Side-chain replacements in a minibinder against thioredoxin-dependent peroxiredoxin

Target sequence: MSGILRAGARVPPFTLPDRQGSKVSLDHLLMAGPVVLDFVRGAWCAYGEESLAQFASAYDRITTLGAKAVAIAPHGRPAHAGDALPMPELIDMDMKVARAFGLAFDLPAELRTRYLALGYTPPRTQIAGSFLVPIPATYLIDPDGLVVLAYVSVDYRTRFDSESLITALQALTVRRKTGERAARQLVMGRRRARHAV

Starting binder sequence: MTLEELAEELALLLNKEFSKDGESFYVDVSPSYSDGKPVIEVRIYLMLNGKKFEAPSIEFPPDEENIVENVLNFVKGFKSLFA

In silico complex, binder last:
């Protein structure tokens, strides 16, 4: 898939290690309910760390609404900085998953010196000569593997807005309950149709 | 509104918003299809030393709530990567 993944698209599958090396599968997370993915820039970026802190502050509300939440980064956070996160941090070392979501951008050579001066170090990849830059994003994925919300923060200085995510999670919960009621009504309708003949 | 009409309106809005950037940064908005479904495809180009560099494209469903605002914010955010 080319381009940035948007609402209504089917999410690409993945399995990534957490900081301890344990494998975490998106498919397994989705078996437990909706999943929130937070693609982050990394510890080198102060704005990215602020956005991650905002996401982390919403964690209890996210899990109370029945969702699993994980952060995805191209590098592990330093132990002293990252040990306070309430959610798993998954390591996307070569940005394979970010690239599958369209969230990896090969920066033109003319701009690379500026990014290096900001403290960015591109991930080491098998793509010779590449300079991959992560695009921050937050995704809400329903249990069927469809993207419900995609908040893509191409301007990395923009803070994460957790209220839009919470609203989308609340709407997803209502949709599930409505579907259950419709299924019950369909069963009742079939019984009535049988008697009407 | 047709897919083509929506793409034209978005292209006009973006051209107005970024008119001062001229030839160094521009956006193409086109109607397209993805997996047989209509989409609005937004492509961003940066002109550096006479060479065109294409940023990752993004596809918007034409019925996306707040599509105009979302497309504008995508383009503004992407422009900031080049700043």
């Amino acid at each position: 898939m080319s381009g940035i993944l948007r609402a209504g698209a089917r999410v690409p599958p993945f399995t990534l290690p957490d900081r301890q090396g344990s494998k975490v599968s998106l498919d397994h997370l989705l078996m437990a309910g909706p999943v929130v993915l937070d693609f982050v820039r990394g510890a080198w970026c102060a704005y990215g760390e602020e956005s991650l802190a905002q996401f982390a502050s919403a964690y209890d509300r996210i899990t109370t609404l029945g969702a699993k939440a994980v952060a995805i980064a191209p590098h592990g956070r330093p132990a002293h900085a990252g040990d306070a996160l309430p959610m798993p941090e998954l390591i996307d070392m070569d940005m394979k998953v970010a690239r599958a979501f369209g969230l990896a951008f090969d920066l033109p050579a003319e701009l690379r010196t500026r990014y290096l001066a900001l403290g960015y170090t591109p991930p080491r990849t098998q793509i010779a000569g590449s300079f991959l830059v992560p695009i921050p994003a937050t995704y809400l994925i329903d249990p069927d593997g469809l993207v419900v919300l995609a908040y893509v923060s191409v301007d990395y200085r923009t803070r994460f807005d957790s209220e839009s995510l919470i609203t989308a999670l609340q709407a997803l919960t209502v949709r599930r309950k409505t579907g259950e009621r419709a299924a019950r009504q369909l069963v009742m309708g079939r019984r009535r149709a049988r008697h009407a003949v | 509104m047709t897919l083509e009409e929506l793409a034209e309106e978005l292209a006009l809005l973006l051209n107005k918003e970024f008119s001062k950037d001229g030839e160094s940064f521009y956006v193409d908005v086109s109607p397209s299809y993805s997996d047989g479904k209509p989409v609005i495809e937004v492509r961003i180009y940066l002109m550096l030393n006479g060479k065109k560099f294409e940023a990752p494209s993004i596809e918007f469903p034409p019925d996306e709530e707040n599509i105009v605002e979302n497309v504008l914010n995508f383009v503004k955010g992407f422009k900031s990567l080049f700043a």

All structures and changes in binding described here are computed predictions, and none has been measured.

1. The first trial combines E59N and L81H, and the result is predicted to bind far better than the starting design. The start has no reliable docked arrangement, so there are no earlier contacts to compare. His81, in the binder's second helix, lies against the target's Phe105, Tyr115 and Tyr156 and hydrogen-bonds to Tyr115 and the backbone of Val154. Its polar ring plausibly suits these aromatic surroundings. Asn59, in the fourth strand, only grazes the target's Arg6, but neither replacement is tested alone. Both are carried forward.

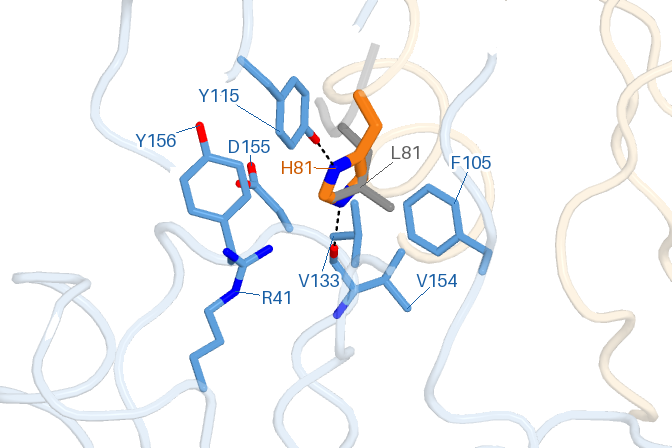
L81H near the target's Phe105, Tyr115, Val154 and Tyr156, with the old side chain gray, the new one orange and target residues blue. Dashes in these pictures mark polar contacts in a single prediction; the text counts only contacts that most of the models share.

2. With I58A and F60L, the binder is predicted to bind far worse than the best design so far. In the fourth strand, Ile58 rests against the target's Ile4 and Arg6, and Phe60 against Arg6. After the change, no dependable complex is found. Both side chains shrink, which may remove support for the target's N-terminal segment or loosen the binder's own sheet. Neither is kept.

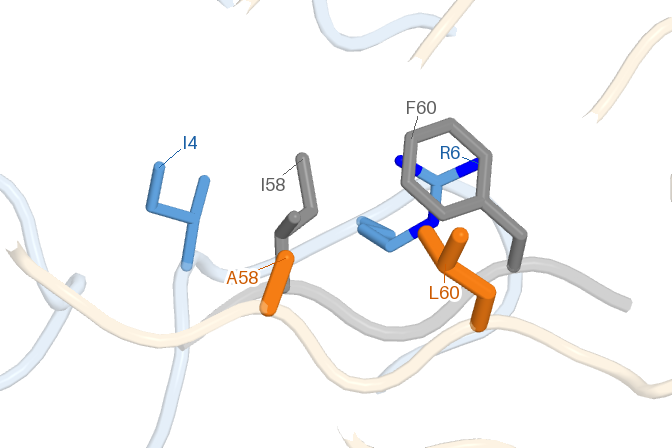
I58A and F60L with the target's Ile4 and Arg6.

3. S57I gives a design predicted to bind worse. Serine and isoleucine at this loop position make the same backbone hydrogen bond with the target's Ile4, and the larger side chain adds no steady contact. Elsewhere, new packing on the target's Glu110 and Val133 comes with lost packing on Pro108 and Ile4 and a lost hydrogen bond to Glu110. Serine stays.

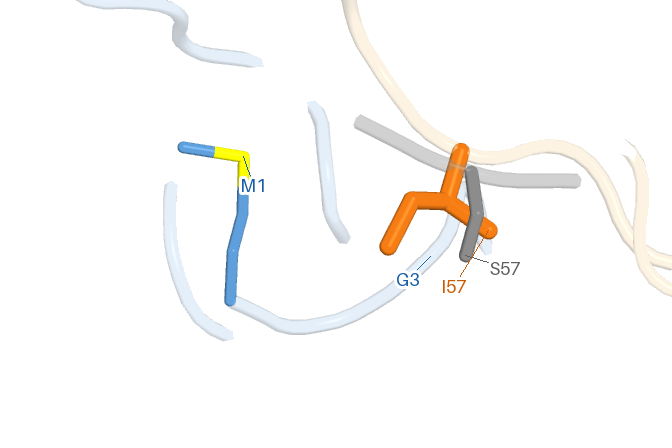
S57I beside the target's Met1 and Gly3.

4. The pair A55L and S57F is predicted to bind better. Phe57 keeps the backbone bond to the target's Ile4 and also lies along Met1, Ser2 and Gly3, perhaps because a flat ring covers this stretch as isoleucine cannot. Leu55, in the same loop, brushes Met1, whereas alanine had no lasting contact. The binder's Asn49 and Ile58 lose contacts, yet the pair, whose separate effects are unknown, enters the best design so far.

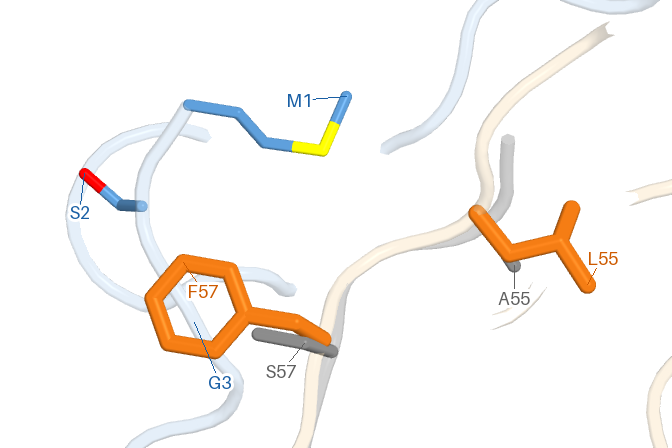
S57F and A55L along the target's Met1, Ser2 and Gly3.

5. E54R together with H81F leaves predicted binding about the same. Position 54, in the third strand, touches the target's Met1 with either charge. Phe81 retains contact with Tyr115 and Tyr156 and extends to Phe105, Val133, Pro134 and Ile135, but cannot form histidine's hydrogen bond to the Val154 backbone. Broader nonpolar contact may roughly offset that bond, although the second replacement blurs the comparison. Neither is adopted.

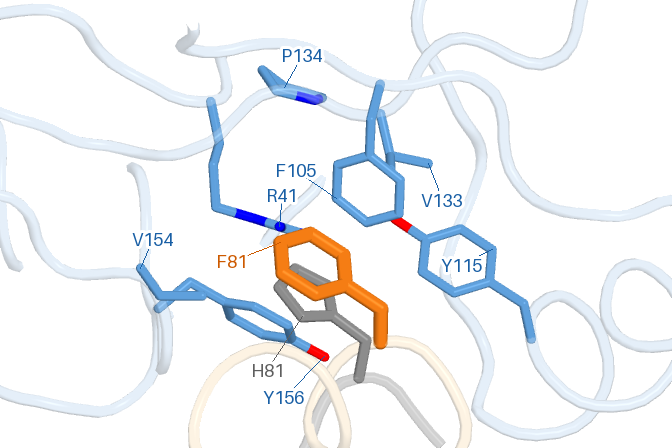
H81F among the target's Phe105, Tyr115, Val133, Pro134, Val154 and Tyr156.

6. After S80P, the binder is predicted to bind better. Ser80, in the second helix, hydrogen-bonds to the target's Asp155. Proline gives this up, but sits against Tyr156 and Arg157 and bonds to Tyr156 through its backbone. Its compact, rigid ring may fit this target loop particularly well. The binder's Asn49 also regains its bond to Glu110 and Leu55 meets Phe105, while packing on Leu111 and Tyr115 is reduced. Pro80 is carried forward.

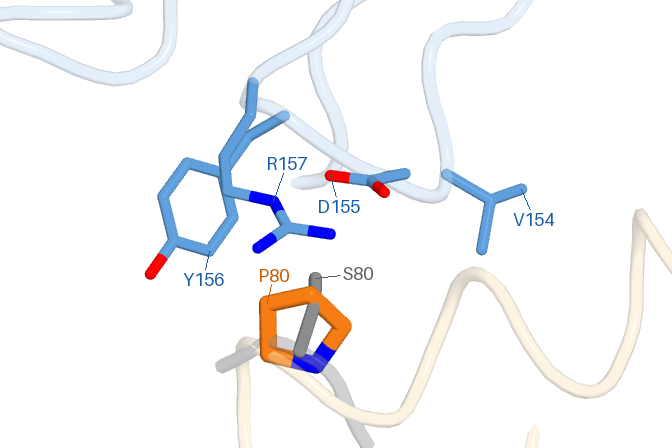
S80P against the target's Val154, Asp155, Tyr156 and Arg157.

7. The next trial, P80I, is predicted to bind worse. Isoleucine lies against the target's Asp155, Tyr156 and Arg157, but the backbone bond to Tyr156 disappears, as does one between the binder's Gly77 and Asp155. This suggests that proline contributes local backbone geometry as well as nonpolar surface, and it remains in place.

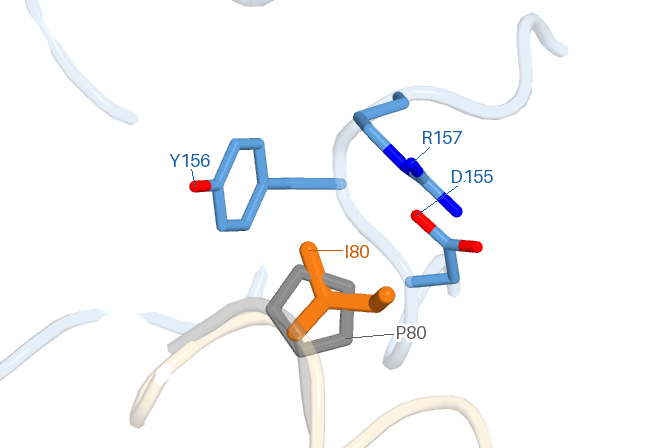
P80I with the target's Asp155, Tyr156 and Arg157.

8. F53H makes essentially no difference to predicted binding. Either ring, projecting from the third strand, rests on the target's Pro108. Aromatic faces commonly pair with proline, and this site apparently accepts a more polar one. The best design so far keeps Phe53.

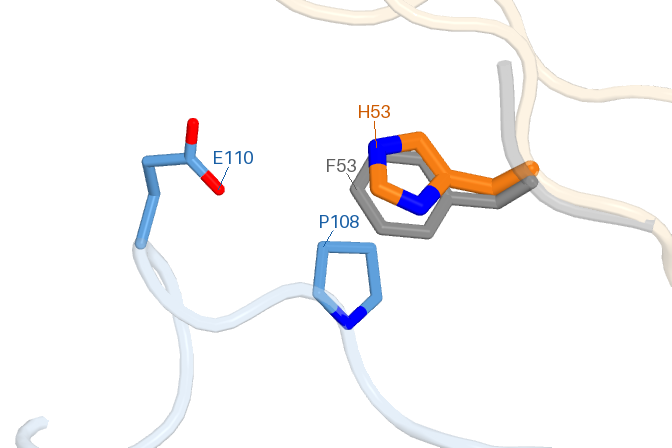
F53H near the target's Pro108 and Glu110.

9. A design carrying D35E and F82K is predicted to bind far worse. The binder's loop residue Asp35 only skims the target's Arg10, whereas Phe82, at the end of the second helix, nestles among Phe105, Leu107, Pro108 and Leu111. The variant has no convincing bound position. Placing a charge in that hydrophobic patch is the likelier cause, though it is not isolated. Both replacements are dropped.

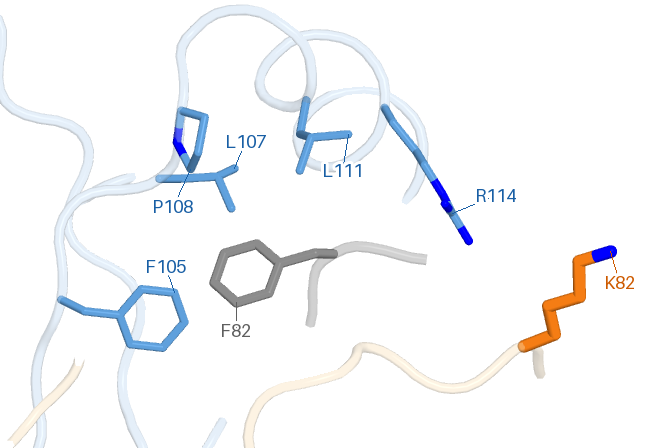
F82K, laid onto the earlier design's pose, with the target's Phe105, Leu107, Pro108, Leu111 and Arg114.

10. Combining I58E with N59Y yields a binder predicted to bind far worse. Beforehand, Ile58 lies against the target's Arg6 and the backbone of Asn59 hydrogen-bonds to it; afterwards, the docking is uncertain. Glutamate might seem a natural partner for arginine, but this strand may need a hydrophobic residue at 58, or may not accommodate tyrosine at 59. The pair is set aside.

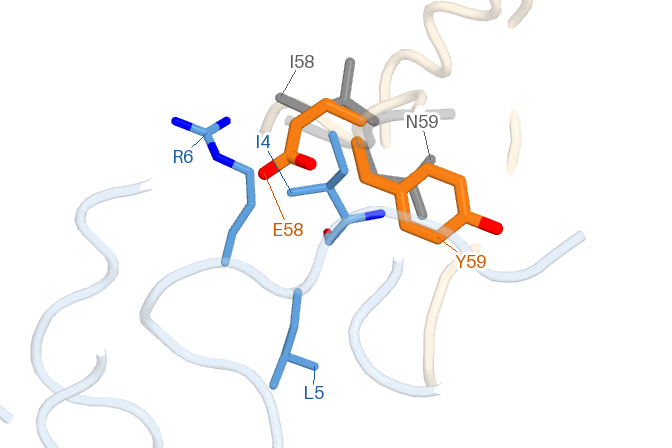
I58E and N59Y, laid onto the earlier design's pose, with the target's Ile4, Leu5 and Arg6.

11. L55M and I58L together are predicted to bind about as well as the best design so far. Methionine takes over leucine's contact with the target's Phe105, and Leu58 keeps Arg6 while reaching Ile4. Packing elsewhere is gained on Pro108 and Ile135, while hydrogen bonds to Tyr156 and Arg41 and the binder's Phe78 contact with Phe105 are lost. Both positions seem to tolerate similar hydrophobic residues, but neither change is retained.

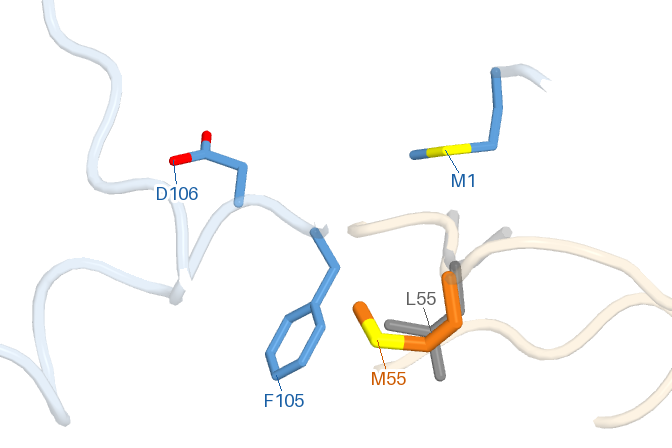
L55M beside the target's Met1, Phe105 and Asp106.

12. When F60L is paired with A83S, the design is predicted to bind far worse. Phe60 had contacted the target's Arg6, and the terminal Ala83 had bonded to Arg114 through its backbone, which serine could in principle still do. No reliable complex remains. F60L now appears in two large losses, suggesting that the ring matters, perhaps by stacking with arginine, although it is never changed alone. Both are discarded.

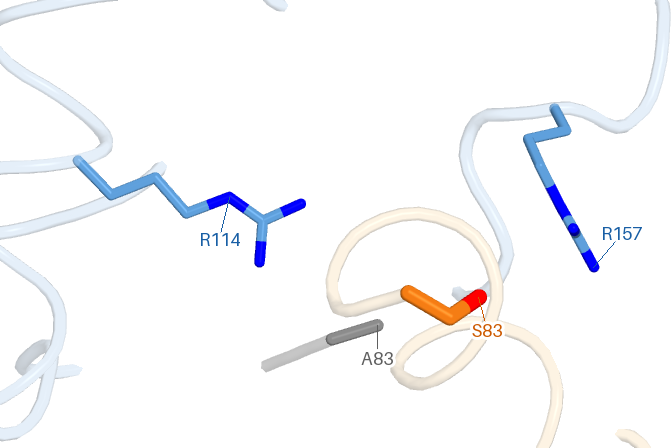
A83S, laid onto the earlier design's pose, with the target's Arg114 and Arg157.

13. F53H returns alongside F74I, and this combination is predicted to bind better. His53 again rests on the target's Pro108. In the second helix, Phe74 touches Ile4 and Val154, whereas Ile74 touches only Val154. Since F53H alone was neutral, the gain probably comes from F74I or its pairing with histidine. The contacts do not explain it, as hydrogen bonds to the target's Tyr156 and Arg41 are also lost. Both replacements join the best design so far.

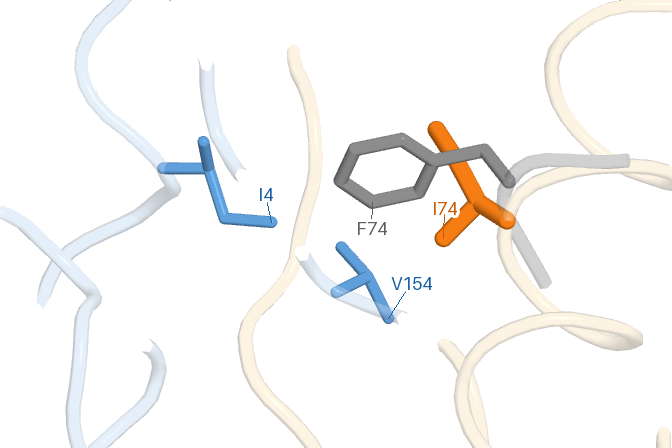
F74I with the target's Ile4 and Val154.

14. With E64L and F78L, the binder is predicted to bind far worse. The loop residue Glu64 forms a salt bridge with the target's Arg6, and Phe78, in the second helix, sits against Phe105, Ile135 and Val154. The variant lacks both the charge and the ring and has no trustworthy placement. Either loss could be responsible, and the earlier residues stay.

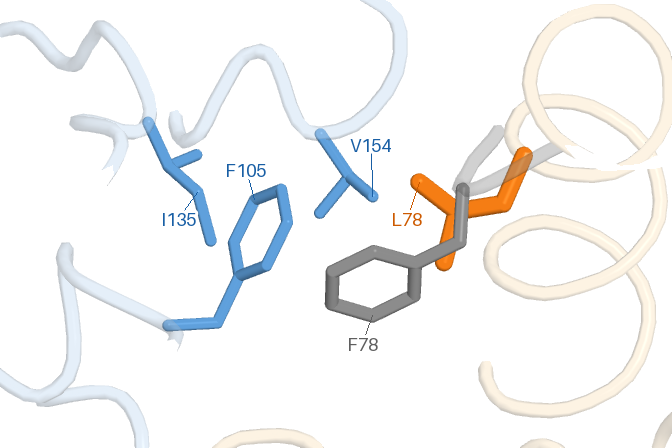
F78L, laid onto the earlier design's pose, with the target's Phe105, Ile135 and Val154.

15. The single replacement E23L is predicted to bind far worse. Neither residue at this loop position makes a steady target contact, yet the binder shifts. It gains contacts with the target's Leu111 and Ser153, but loses the Glu64 salt bridge to Arg6, Pro56 packing on Phe105 and Ile74 packing on Val154. The effect appears indirect, and its cause is unclear. Glu23 is retained.

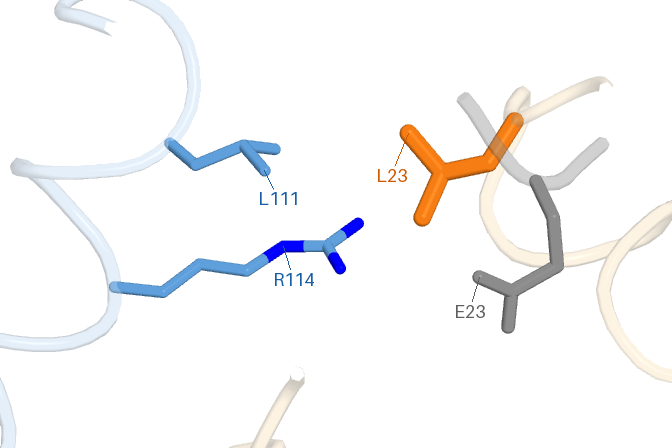
E23L, with the old binder laid onto the new pose, and the target's Leu111 and Arg114.

16. P56R with F78H produces a design predicted to bind far worse. The binder's loop residue Pro56 fits against the target's Ile4, Gly102 and Phe105, and Phe78 against Phe105, Ile135 and Val154. Both are replaced by polar residues on a largely nonpolar surface, which may be why no clear binding mode survives. Neither goes forward.

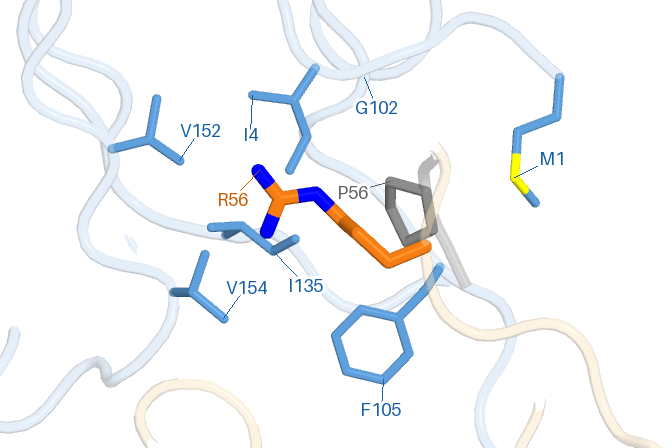
P56R, laid onto the earlier design's pose, with target residues including Ile4, Gly102, Phe105 and Ile135.

17. F78H, this time with P80N, is predicted to bind worse. His78 keeps the target's Val154 but loses Phe105 and Ile135. Asn80 hydrogen-bonds to Asp155, as serine did, in place of proline's contacts with Tyr156 and Arg157. Reduced nonpolar packing at either site could account for the decline. The complex persists with His78, hinting that Arg56 contributed to the previous, larger loss. Phe78 and Pro80 stay.

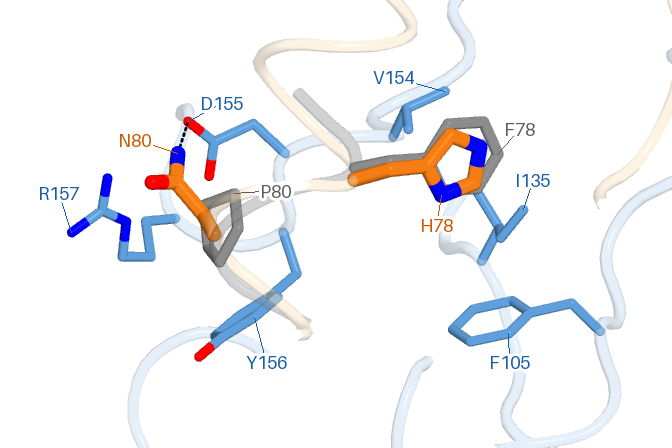
P80N and F78H with the target's Phe105, Ile135, Val154, Asp155, Tyr156 and Arg157.

18. Together, P56S and A83G are predicted to bind worse. Ser56 scarcely reaches the target's Ile4 and loses proline's contacts with Gly102 and Phe105. Gly83 only grazes Arg114, without the earlier backbone bond. The binder's Leu55 and Ile74 also lose packing, despite gains elsewhere. Both replacements add flexibility and remove surface, so either may contribute, and neither is kept.

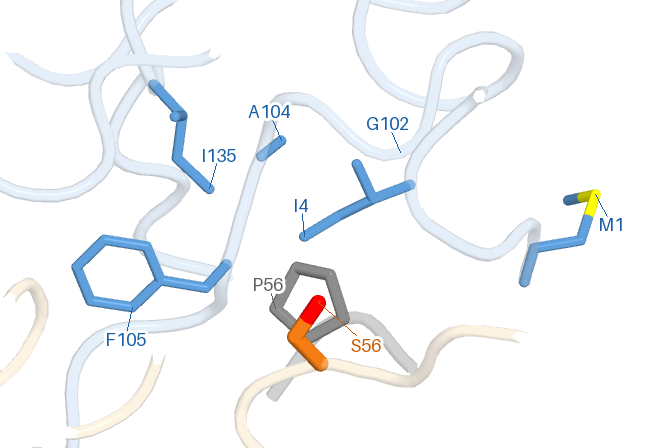
P56S near the target's Met1, Ile4, Gly102, Ala104, Phe105 and Ile135.

The best design overall comes from trial 13 and carries F53H, A55L, S57F, E59N, F74I, S80P and L81H. It has a confidently modelled interface and is predicted to bind far better than the start.

Final binder sequence: MTLEELAEELALLLNKEFSKDGESFYVDVSPSYSDGKPVIEVRIYLMLNGKKHELPFINFPPDEENIVENVLNIVKGFKPHFA

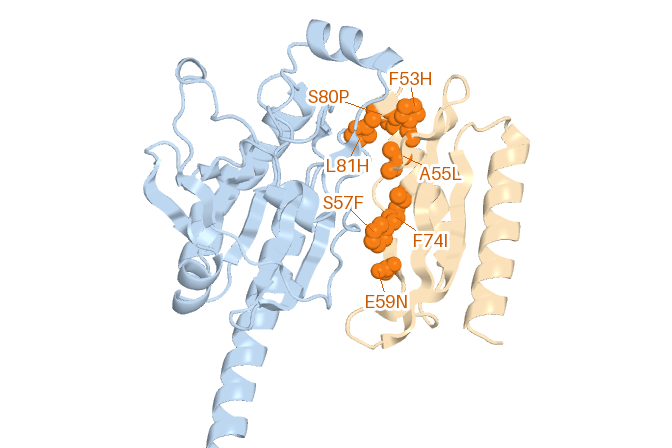
The whole final complex, with the target pale blue, the binder pale orange and side chains that differ from the start as orange spheres.

The predictions favor a binder that covers the target's hydrophobic surface around Phe105. Binder positions 78 and 82 suit phenylalanine, the first reaching the target's Ile135 and Val154 and the second Leu107, Pro108 and Leu111, with proline at 56 and leucine or methionine at 55 alongside. Histidine or phenylalanine serves at 53 and 81. Against the target's loop from Val154 to Arg157, the preferred binder residues are isoleucine at 74 and proline at 80.

Along the target's N-terminal segment, the predictions favor phenylalanine at binder position 57, whose backbone bonds to Ile4, and isoleucine or leucine at 58. The binder's Asn59, Phe60 and Glu64 engage Arg6 through a backbone bond, packing and a salt bridge, respectively.

The models disfavor isoleucine at binder positions 57 and 80, and leucine at 23 despite its lack of steady target contact. They also argue against smaller or polar side chains at 56, 58, 60, 78 and 82, although that evidence comes entirely from paired replacements.